The target is a cellulose binding domain-containing protein from Streptosporangiaceae, possibly just one domain of it, and the binder is a nanobody. All structures and binding effects here come from prediction, not from laboratory tests.

Target sequence: APSTQYQFYVIARDAAGNSSPPSGAVTFTTTSGGTGGGCSAAYKVTNSWQGNFQGEVTVQNTGTKATAGWTVKWTFPNGQKITTMWNGTYTQSGGDVTVKNAGYNGTLQPGASALLGFQATWTGTNGLPTGVTCTAS

Starting design: QVKLQESGGGLVQPGESLTLSCAVSVRVSSIYMIGWYRQAPGKQREMVASILQHGQLIYLDSVKGRFTVSRDNTKNTVKLQMNSLKPEDTAIYYCNAKGQRRGGFDDYWGQGTQVTVSS

In silico complex, binder last:
């Protein structure tokens, strides 16, 4: 399948079926299965308050072979800055974020997922990231 | 499939300590990520402290140094030790487990336990 990027807003529900208050938009990016295999990344703001927020990214192997590793990239539009991340190793230059798998979660069997999360700051506006991409090796 | 039951909430004064406990219906060592969220009135639910399956501990920045999360694999419990409590820690605290499934993760939640720190 070709690479496709989706953006829409959802209301999250917990495992007991209760709705959370709406907290943020969800951005999905799929990468078609090529020589490096396919993966998708779904970015979600899980909680946001003045100056700070928590986010999660779900990485899924959409290919037919196990990954050896994965990389997720996105661009923050509003000066957001990551302060803490788990289940991934990040670098950030300006708005450009690169996240690589941790040492323990780079191998994903077909259909399997990893969940990374982070805390970050924002000022003024906490806009959705653009250019969310996933590359599997 | 995962059932979670919190206990240990209550009313305390600023500076006091409280320990929350979460009984878990499956082997706690098999859970991808388990820990504590809280929700204050009018605010969204936020992750406070969690334990990754391999044992790494993750904390909300504002509770680092005051809160400690731990798991006891023999008793199948997860605990949150809360020291130096402040009025802003007042919230319903929920135990949360993230279980792996094909294609993603499911969140499992307890019923919550109220923590009130008097002002």
């Amino acid at each position: 399948a070709p690479s496709t990027q989706y953006q829409f807003y959802v209301i999250a529900r917990d495992a007991a079926g209760n709705s959370s208050p709406p907290s943020g938009a969800v951005t999905f990016t799929t990468t078609s299965g090529g020589t490096g295999g396919g993966c998708s990344a779904a970015y979600k703001v899980t909680n946001s308050w003045q100056g700070n927020f928590q986010g999660e990214v779900t990485v899924q192997n959409t290919g037919t072979k196990a990954t050896a590793g994965w990389t997720v990239k996105w661009t923050f539009p509003n000066g957001q800055k990551i302060t803490t991340m788990w289940n991934g190793t990040y670098t950030q230059s300006g708005g450009d974020v690169t996240v690589k798998n941790a040492g323990y979660n780079g191998t994903l069997q077909p259909g399997a997922s990893a969940l990374l999360g982070f805390q970050a700051t924002w000022t003024g506006t906490n806009g959705l990231p653009t250019g969310v991409t996933c590359t599997a090796s | 499939q995962v059932k979670l039951q919190e206990s240990g909430g209550g009313l305390v004064q600023p500076g006091e300590s409280l320990t929350l406990s979460c009984a878990v219906s499956v082997r706690v060592s098999s859970i991808y990520m388990i820990g504590w969220y809280r929700q204050a009135p009018g605010k969204q639910r936020e992750m406070v402290a969690s334990i990754l399956q391999h044992g790494q501990l993750i904390y909300l920045d504002s509770v680092k140094g005051r809160f400690t999360v731990s798991r006891d694999n023999t008793k199948n419990t997860v605990k949150l030790q809360m020291n130096s409590l402040k009025p802003e820690d007042t919230a319903i605290y929920y135990c949360n487990a993230k279980g792996q499934r094909r294609g993603g993760f499911d969140d499992y939640w307890g019923q919550g336990t109220q923590v009130t720190v008097s002002s």

Residues are numbered sequentially along each chain, without an antibody numbering scheme. The starting design lies against a site made mostly of strands. Binder M33, M47, L52 and I58 gather around target W86, while binder Y32, K98 and F105 meet target L115. K98 also forms a salt bridge with target E56. Framework residues take part too, including binder L60 against target W49. Each trial makes one change to the working design, the best so far, and is judged against it.

## Trial 1: F105W

Problem: Binder F105, in CDR3, rests on target S113, A114 and L115. How is F105W expected to bind?

Solution: Likely worse than the working design. Tryptophan touches target T58 and L115 but leaves S113 and A114, suggesting that the larger ring fits this patch less well.

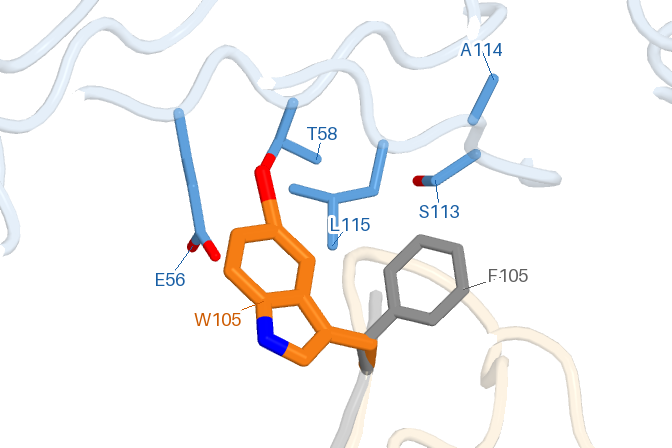
F105W near target T58, S113, A114 and L115, with the old side chain gray, the new one orange and target residues blue. Here and below, any dashes link polar atoms that lie close in one sampled model; the discussion ignores those that don't recur across predictions.

## Trial 2: G103Y

Problem: Binder G103, in CDR3, makes a backbone-to-backbone hydrogen bond with target G111. Does G103Y help or harm?

Solution: It is predicted to help, and Y103 joins the working design. The hydrogen bond gives way to packing against target G111. The ring probably covers surface that glycine leaves bare.

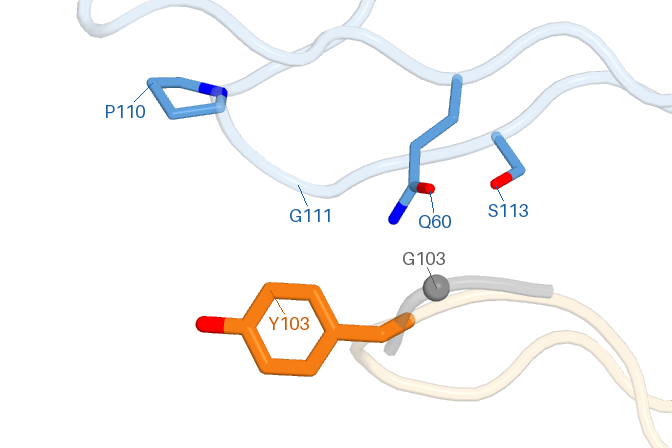
G103Y near target Q60, P110, G111 and S113.

## Trial 3: R102D

Problem: Binder R102, in CDR3, only grazes target G111 and A112. What follows from R102D?

Solution: Decline, as modelled. Aspartate brushes the same residues and target Q60, and binder G104 gains a backbone hydrogen bond to target S113. These contacts do not explain the setback.

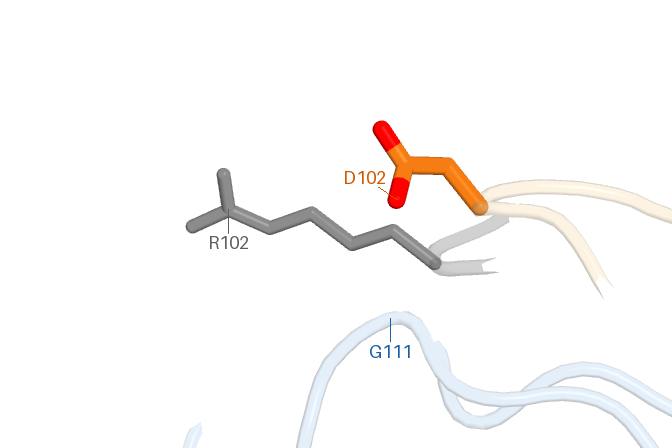
R102D near target G111, with the old binder overlaid on the new pose.

## Trial 4: G104I

Problem: Binder G104, in CDR3, lightly touches target G111 and S113. What does G104I do to affinity?

Solution: Predicted affinity hardly changes, so glycine stays. Isoleucine finds no lasting contact. The binder shifts, and gains and losses elsewhere, largely in its framework, may cancel out.

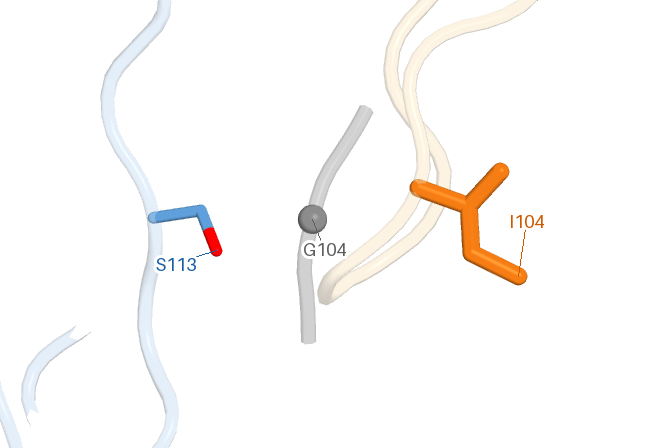
G104I near target S113.

## Trial 5: I58N

Problem: Binder I58, in CDR2, lies against target W86. What binding should we expect from I58N?

Solution: Likely far weaker. Asparagine still touches W86 and hydrogen-bonds to target N87 and Y104, but the binder moves and its M33 and L52 leave W86. The polar bonds apparently cannot repay the lost hydrophobic packing.

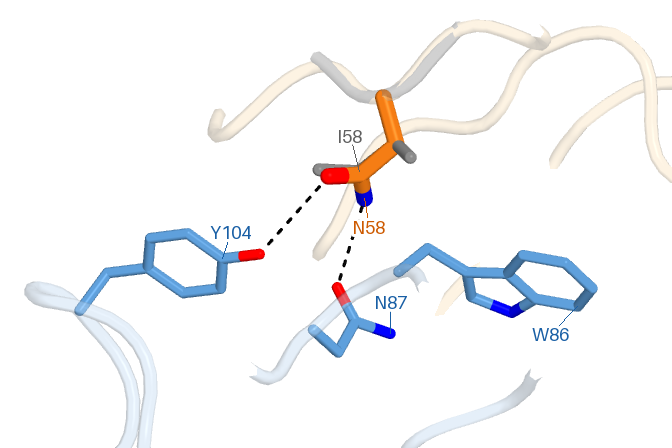
I58N near target W86, N87 and Y104, with the old binder overlaid on the new pose.

## Trial 6: Y32L

Problem: Binder Y32, in CDR1, leans on target L115 and hydrogen-bonds to its backbone. Is Y32L a help or a harm?

Solution: A predicted harm. Leucine holds no stable contact, and the binder repositions. Shorter and lacking a hydroxyl, it probably replaces neither of tyrosine's roles.

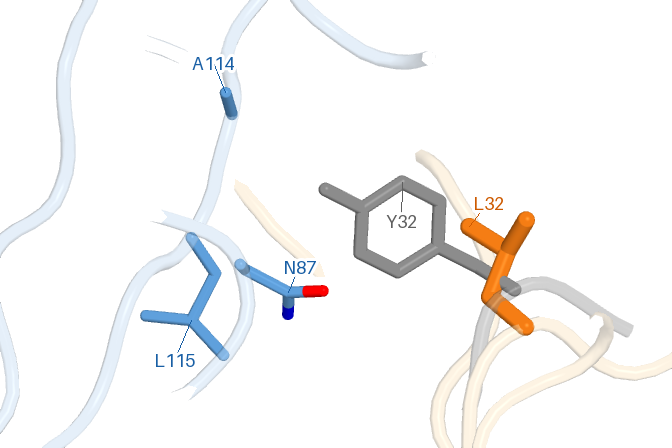
Y32L near target N87, A114 and L115.

## Trial 7: I58L

Problem: I58L swaps the binder isoleucine resting on target W86 for its isomer. How would you sum up the effect?

Solution: A steep predicted decline. Leucine keeps touching W86, but the binder slips and its Y59 loses a backbone hydrogen bond to target Q119. Shape seems to matter here, beyond hydrophobicity alone.

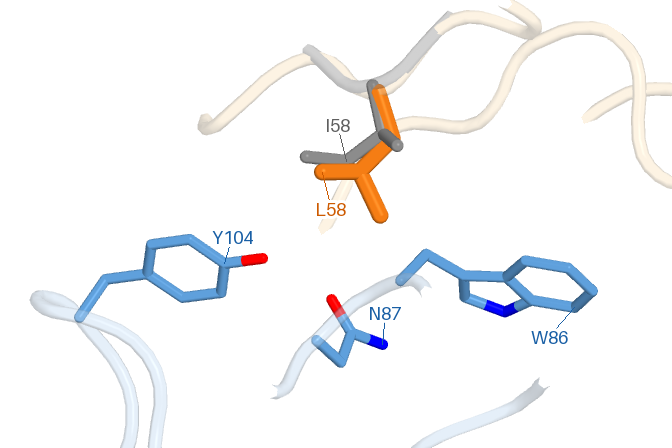
I58L near target W86, N87 and Y104, with the old binder overlaid on the new pose.

## Trial 8: Y32W

Problem: Y32W enlarges the binder ring that contacts target L115 and bonds to its backbone. How does affinity respond?

Solution: Computed affinity falls sharply. Tryptophan lies against target A114 and L115 without the hydrogen bond. The binder is displaced, parting its K98 from target E56 and its L52 from target W86. Extra bulk seems no substitute for tyrosine's hydroxyl.

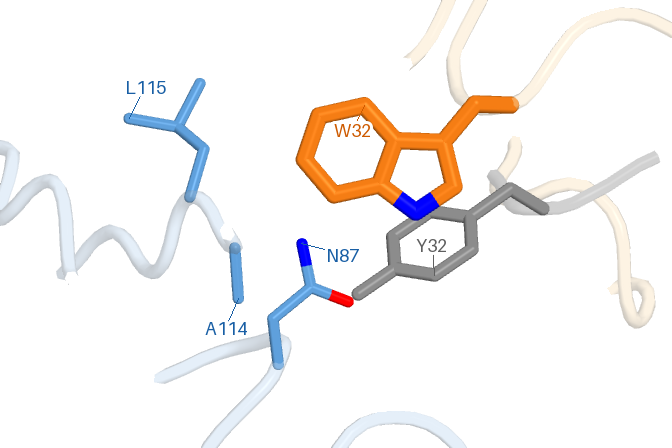
Y32W near target N87, A114 and L115.

## Trial 9: Q100H

Problem: Binder Q100, in CDR3, hydrogen-bonds to the backbone of target S113. How should Q100H compare with the working design?

Solution: Binding is likely much impaired. Histidine makes no persistent contact, the binder moves, and its Y32 lets go of target L115. Glutamine's flexible amide may help hold the neighboring contacts in place.

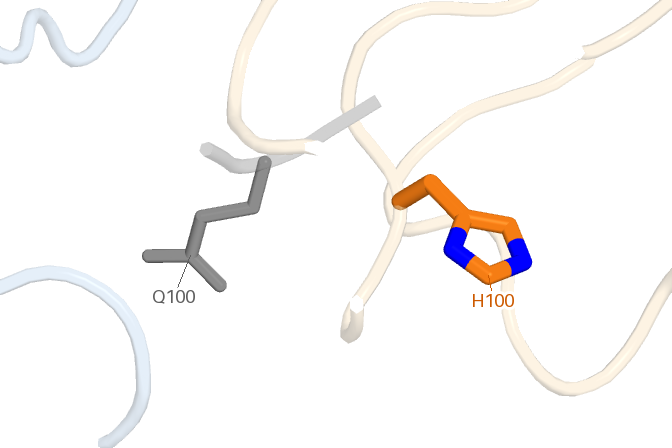
Q100H, with the old binder overlaid on the new pose and no target residue close enough to draw.

## Trial 10: F105I

Problem: F105I removes the binder ring covering target S113, A114 and L115. Plainly, does that help or harm?

Solution: It is predicted to harm greatly. Isoleucine keeps S113 and L115 but loses A114 as the binder resettles. Since tryptophan also fares worse, this patch appears to suit phenylalanine's size and flatness.

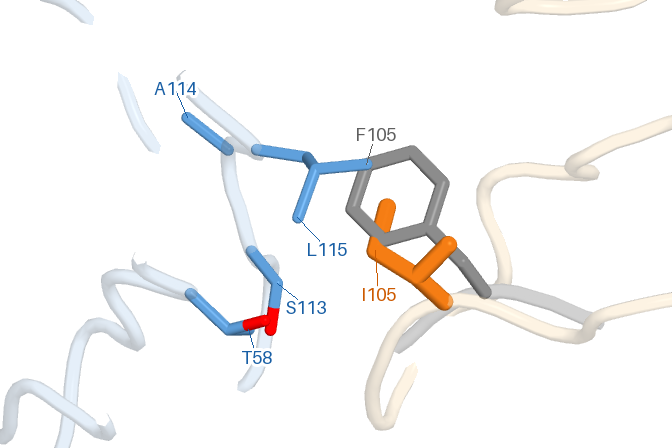
F105I near target T58, S113, A114 and L115.

## Trial 11: Q56N

Problem: Binder Q56, in CDR2, just brushes target W86 and Y104. Which word describes the effect of Q56N?

Solution: Decline, by prediction. Asparagine keeps no regular contact with the target. It has the same amide on a shorter arm, so reach may be what counts.

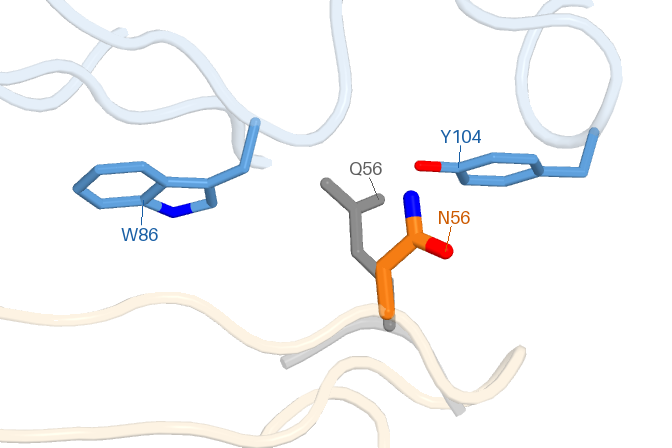
Q56N near target W86 and Y104.

## Trial 12: I58W

Problem: I58W puts a large aromatic where binder I58 meets target W86. What happens to affinity?

Solution: Predicted affinity increases, and W58 joins Y103 in the working design. Tryptophan lies against target M85 and W86 and hydrogen-bonds to the M85 backbone. The indole offers both a broad face and a donor, a plausible advantage over isoleucine, leucine and asparagine. The binder also takes a different pose, so the gain may not be purely local.

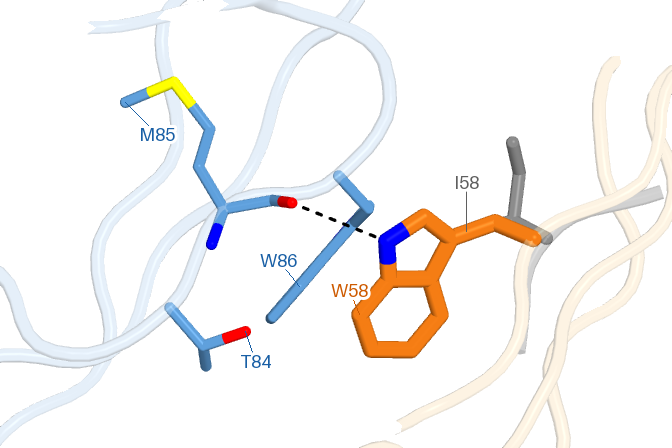
I58W near target T84, M85 and W86, with the old binder overlaid on the new pose.

## Trial 13: L52Y

Problem: Binder L52, in CDR2, now sits against target N87 and Y104. How is L52Y expected to bind?

Solution: Likely far worse. Tyrosine keeps both contacts and adds a hydrogen bond to N87, but binder W58 loses its hold on target M85, and binder R45 leaves target N47. The larger ring may disturb the seating of these other residues.

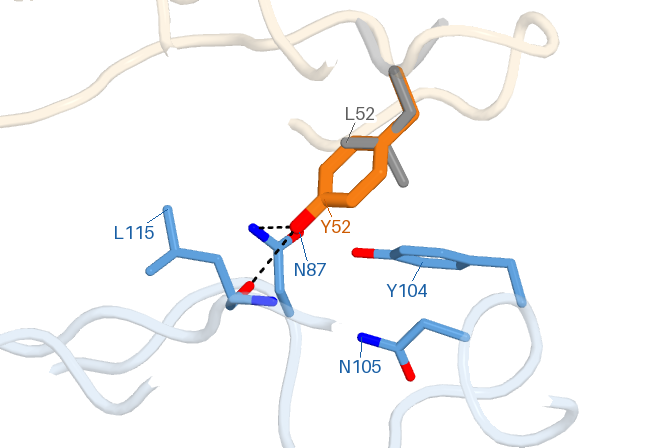
L52Y near target N87, Y104, N105 and L115, with the old binder overlaid on the new pose.

## Trial 14: L52D

Problem: L52D places a charge where the binder's leucine meets target N87 and Y104. Does binding benefit or suffer?

Solution: It suffers badly in the prediction. Aspartate only skims those residues, the binder moves, and its framework contacts rearrange. A short, charged side chain probably cannot supply leucine's nonpolar packing.

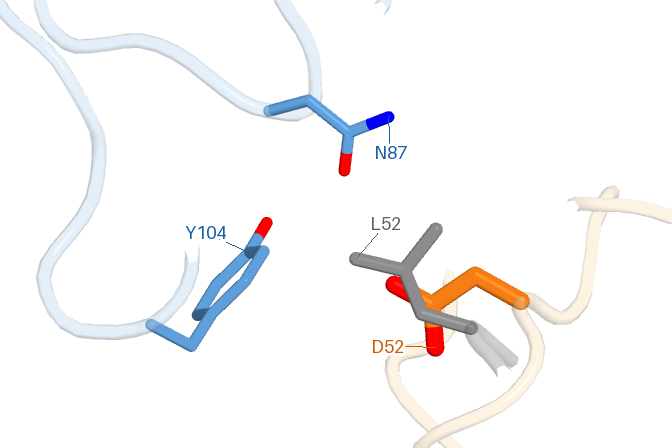
L52D near target N87 and Y104.

## Trial 15: Y103L

Problem: In the current pose, binder Y103 rests on target Q60. In brief, what does Y103L bring?

Solution: A large modelled decline. Leucine scarcely reaches Q60, and as the binder shifts, its R45 and W58 lose packing against target N47 and M85, respectively. Tyrosine's edge over both glycine and leucine suggests a need for a long, flat side chain.

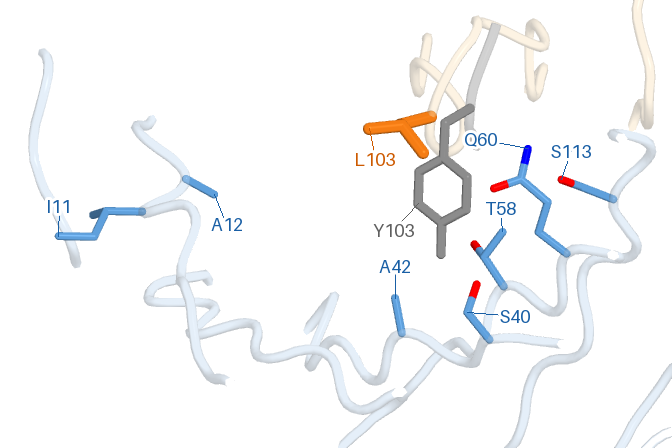
Y103L near target S40, A42, T58, Q60 and S113.

## Trial 16: D106R

Problem: Binder D106, in CDR3, has no consistent target contact. How does reversing its charge with D106R affect affinity?

Solution: Predicted affinity drops steeply. Arginine finds no partner on the target either, yet the binder moves and its R45 leaves target N47. Direct contacts do not explain this, though aspartate might support the loop's shape.

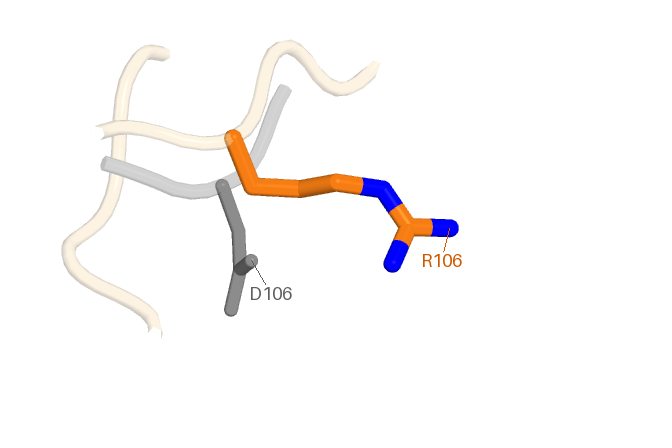
D106R, with the old binder overlaid on the new pose and no target residue close enough to draw.

## Trial 17: R102K

Problem: Binder R102 now brushes target Q60 and G111. What binding should we expect from R102K?

Solution: Likely comparable to the working design, so arginine stays. Lysine makes a backbone hydrogen bond to target Q60, with no clear benefit. Given the decline with aspartate, length or positive charge may be useful here.

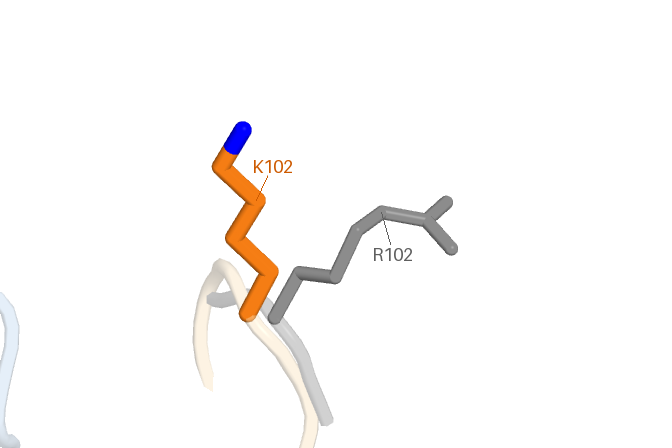
R102K, with no target residue close enough to draw.

## What this target wants

The best design overall carries G103Y and I58W. It is predicted to bind better than the start, and its interface is modelled with confidence.

Final design: QVKLQESGGGLVQPGESLTLSCAVSVRVSSIYMIGWYRQAPGKQREMVASILQHGQLWYLDSVKGRFTVSRDNTKNTVKLQMNSLKPEDTAIYYCNAKGQRRYGFDDYWGQGTQVTVSS

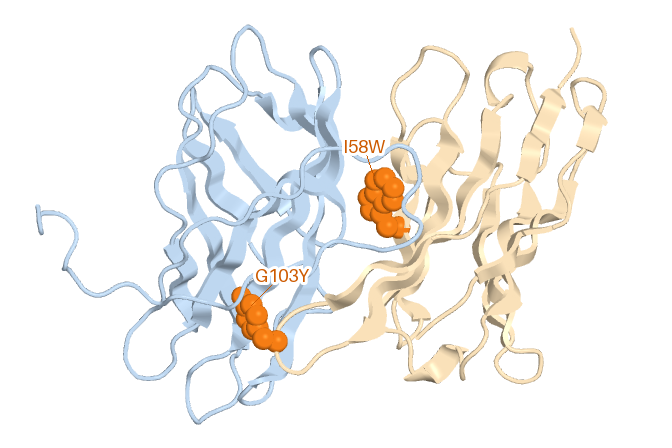
The final complex, with the target pale blue, the binder pale orange and the changed side chains as orange spheres.

The predictions favor specific aromatics at several binder positions: W58 against target M85 and W86, Y103 against target Q60, F105 across target T58 and S113 to L115, and Y32 bonding to the target L115 backbone. Beside target N87 and Y104, they favor a medium, nonpolar side chain at binder position 52, and near Y104, glutamine's reach at binder position 56.

Binder K98 pairs with target E56, while binder Q44, R45, M47 and W109 supply framework contacts. None of these is varied, nor is binder D107, which lies near the like-charged target E56. The predictions also favor keeping binder Q100 and D106, despite their lack of evident final contacts, and arginine or lysine at position 102.

They argue against exchanging the binder's aromatics for leucine or isoleucine, enlarging positions 32 or 105 to tryptophan, putting aspartate at 52 or 102, and gaining a local hydrogen bond at the cost of the surrounding packing.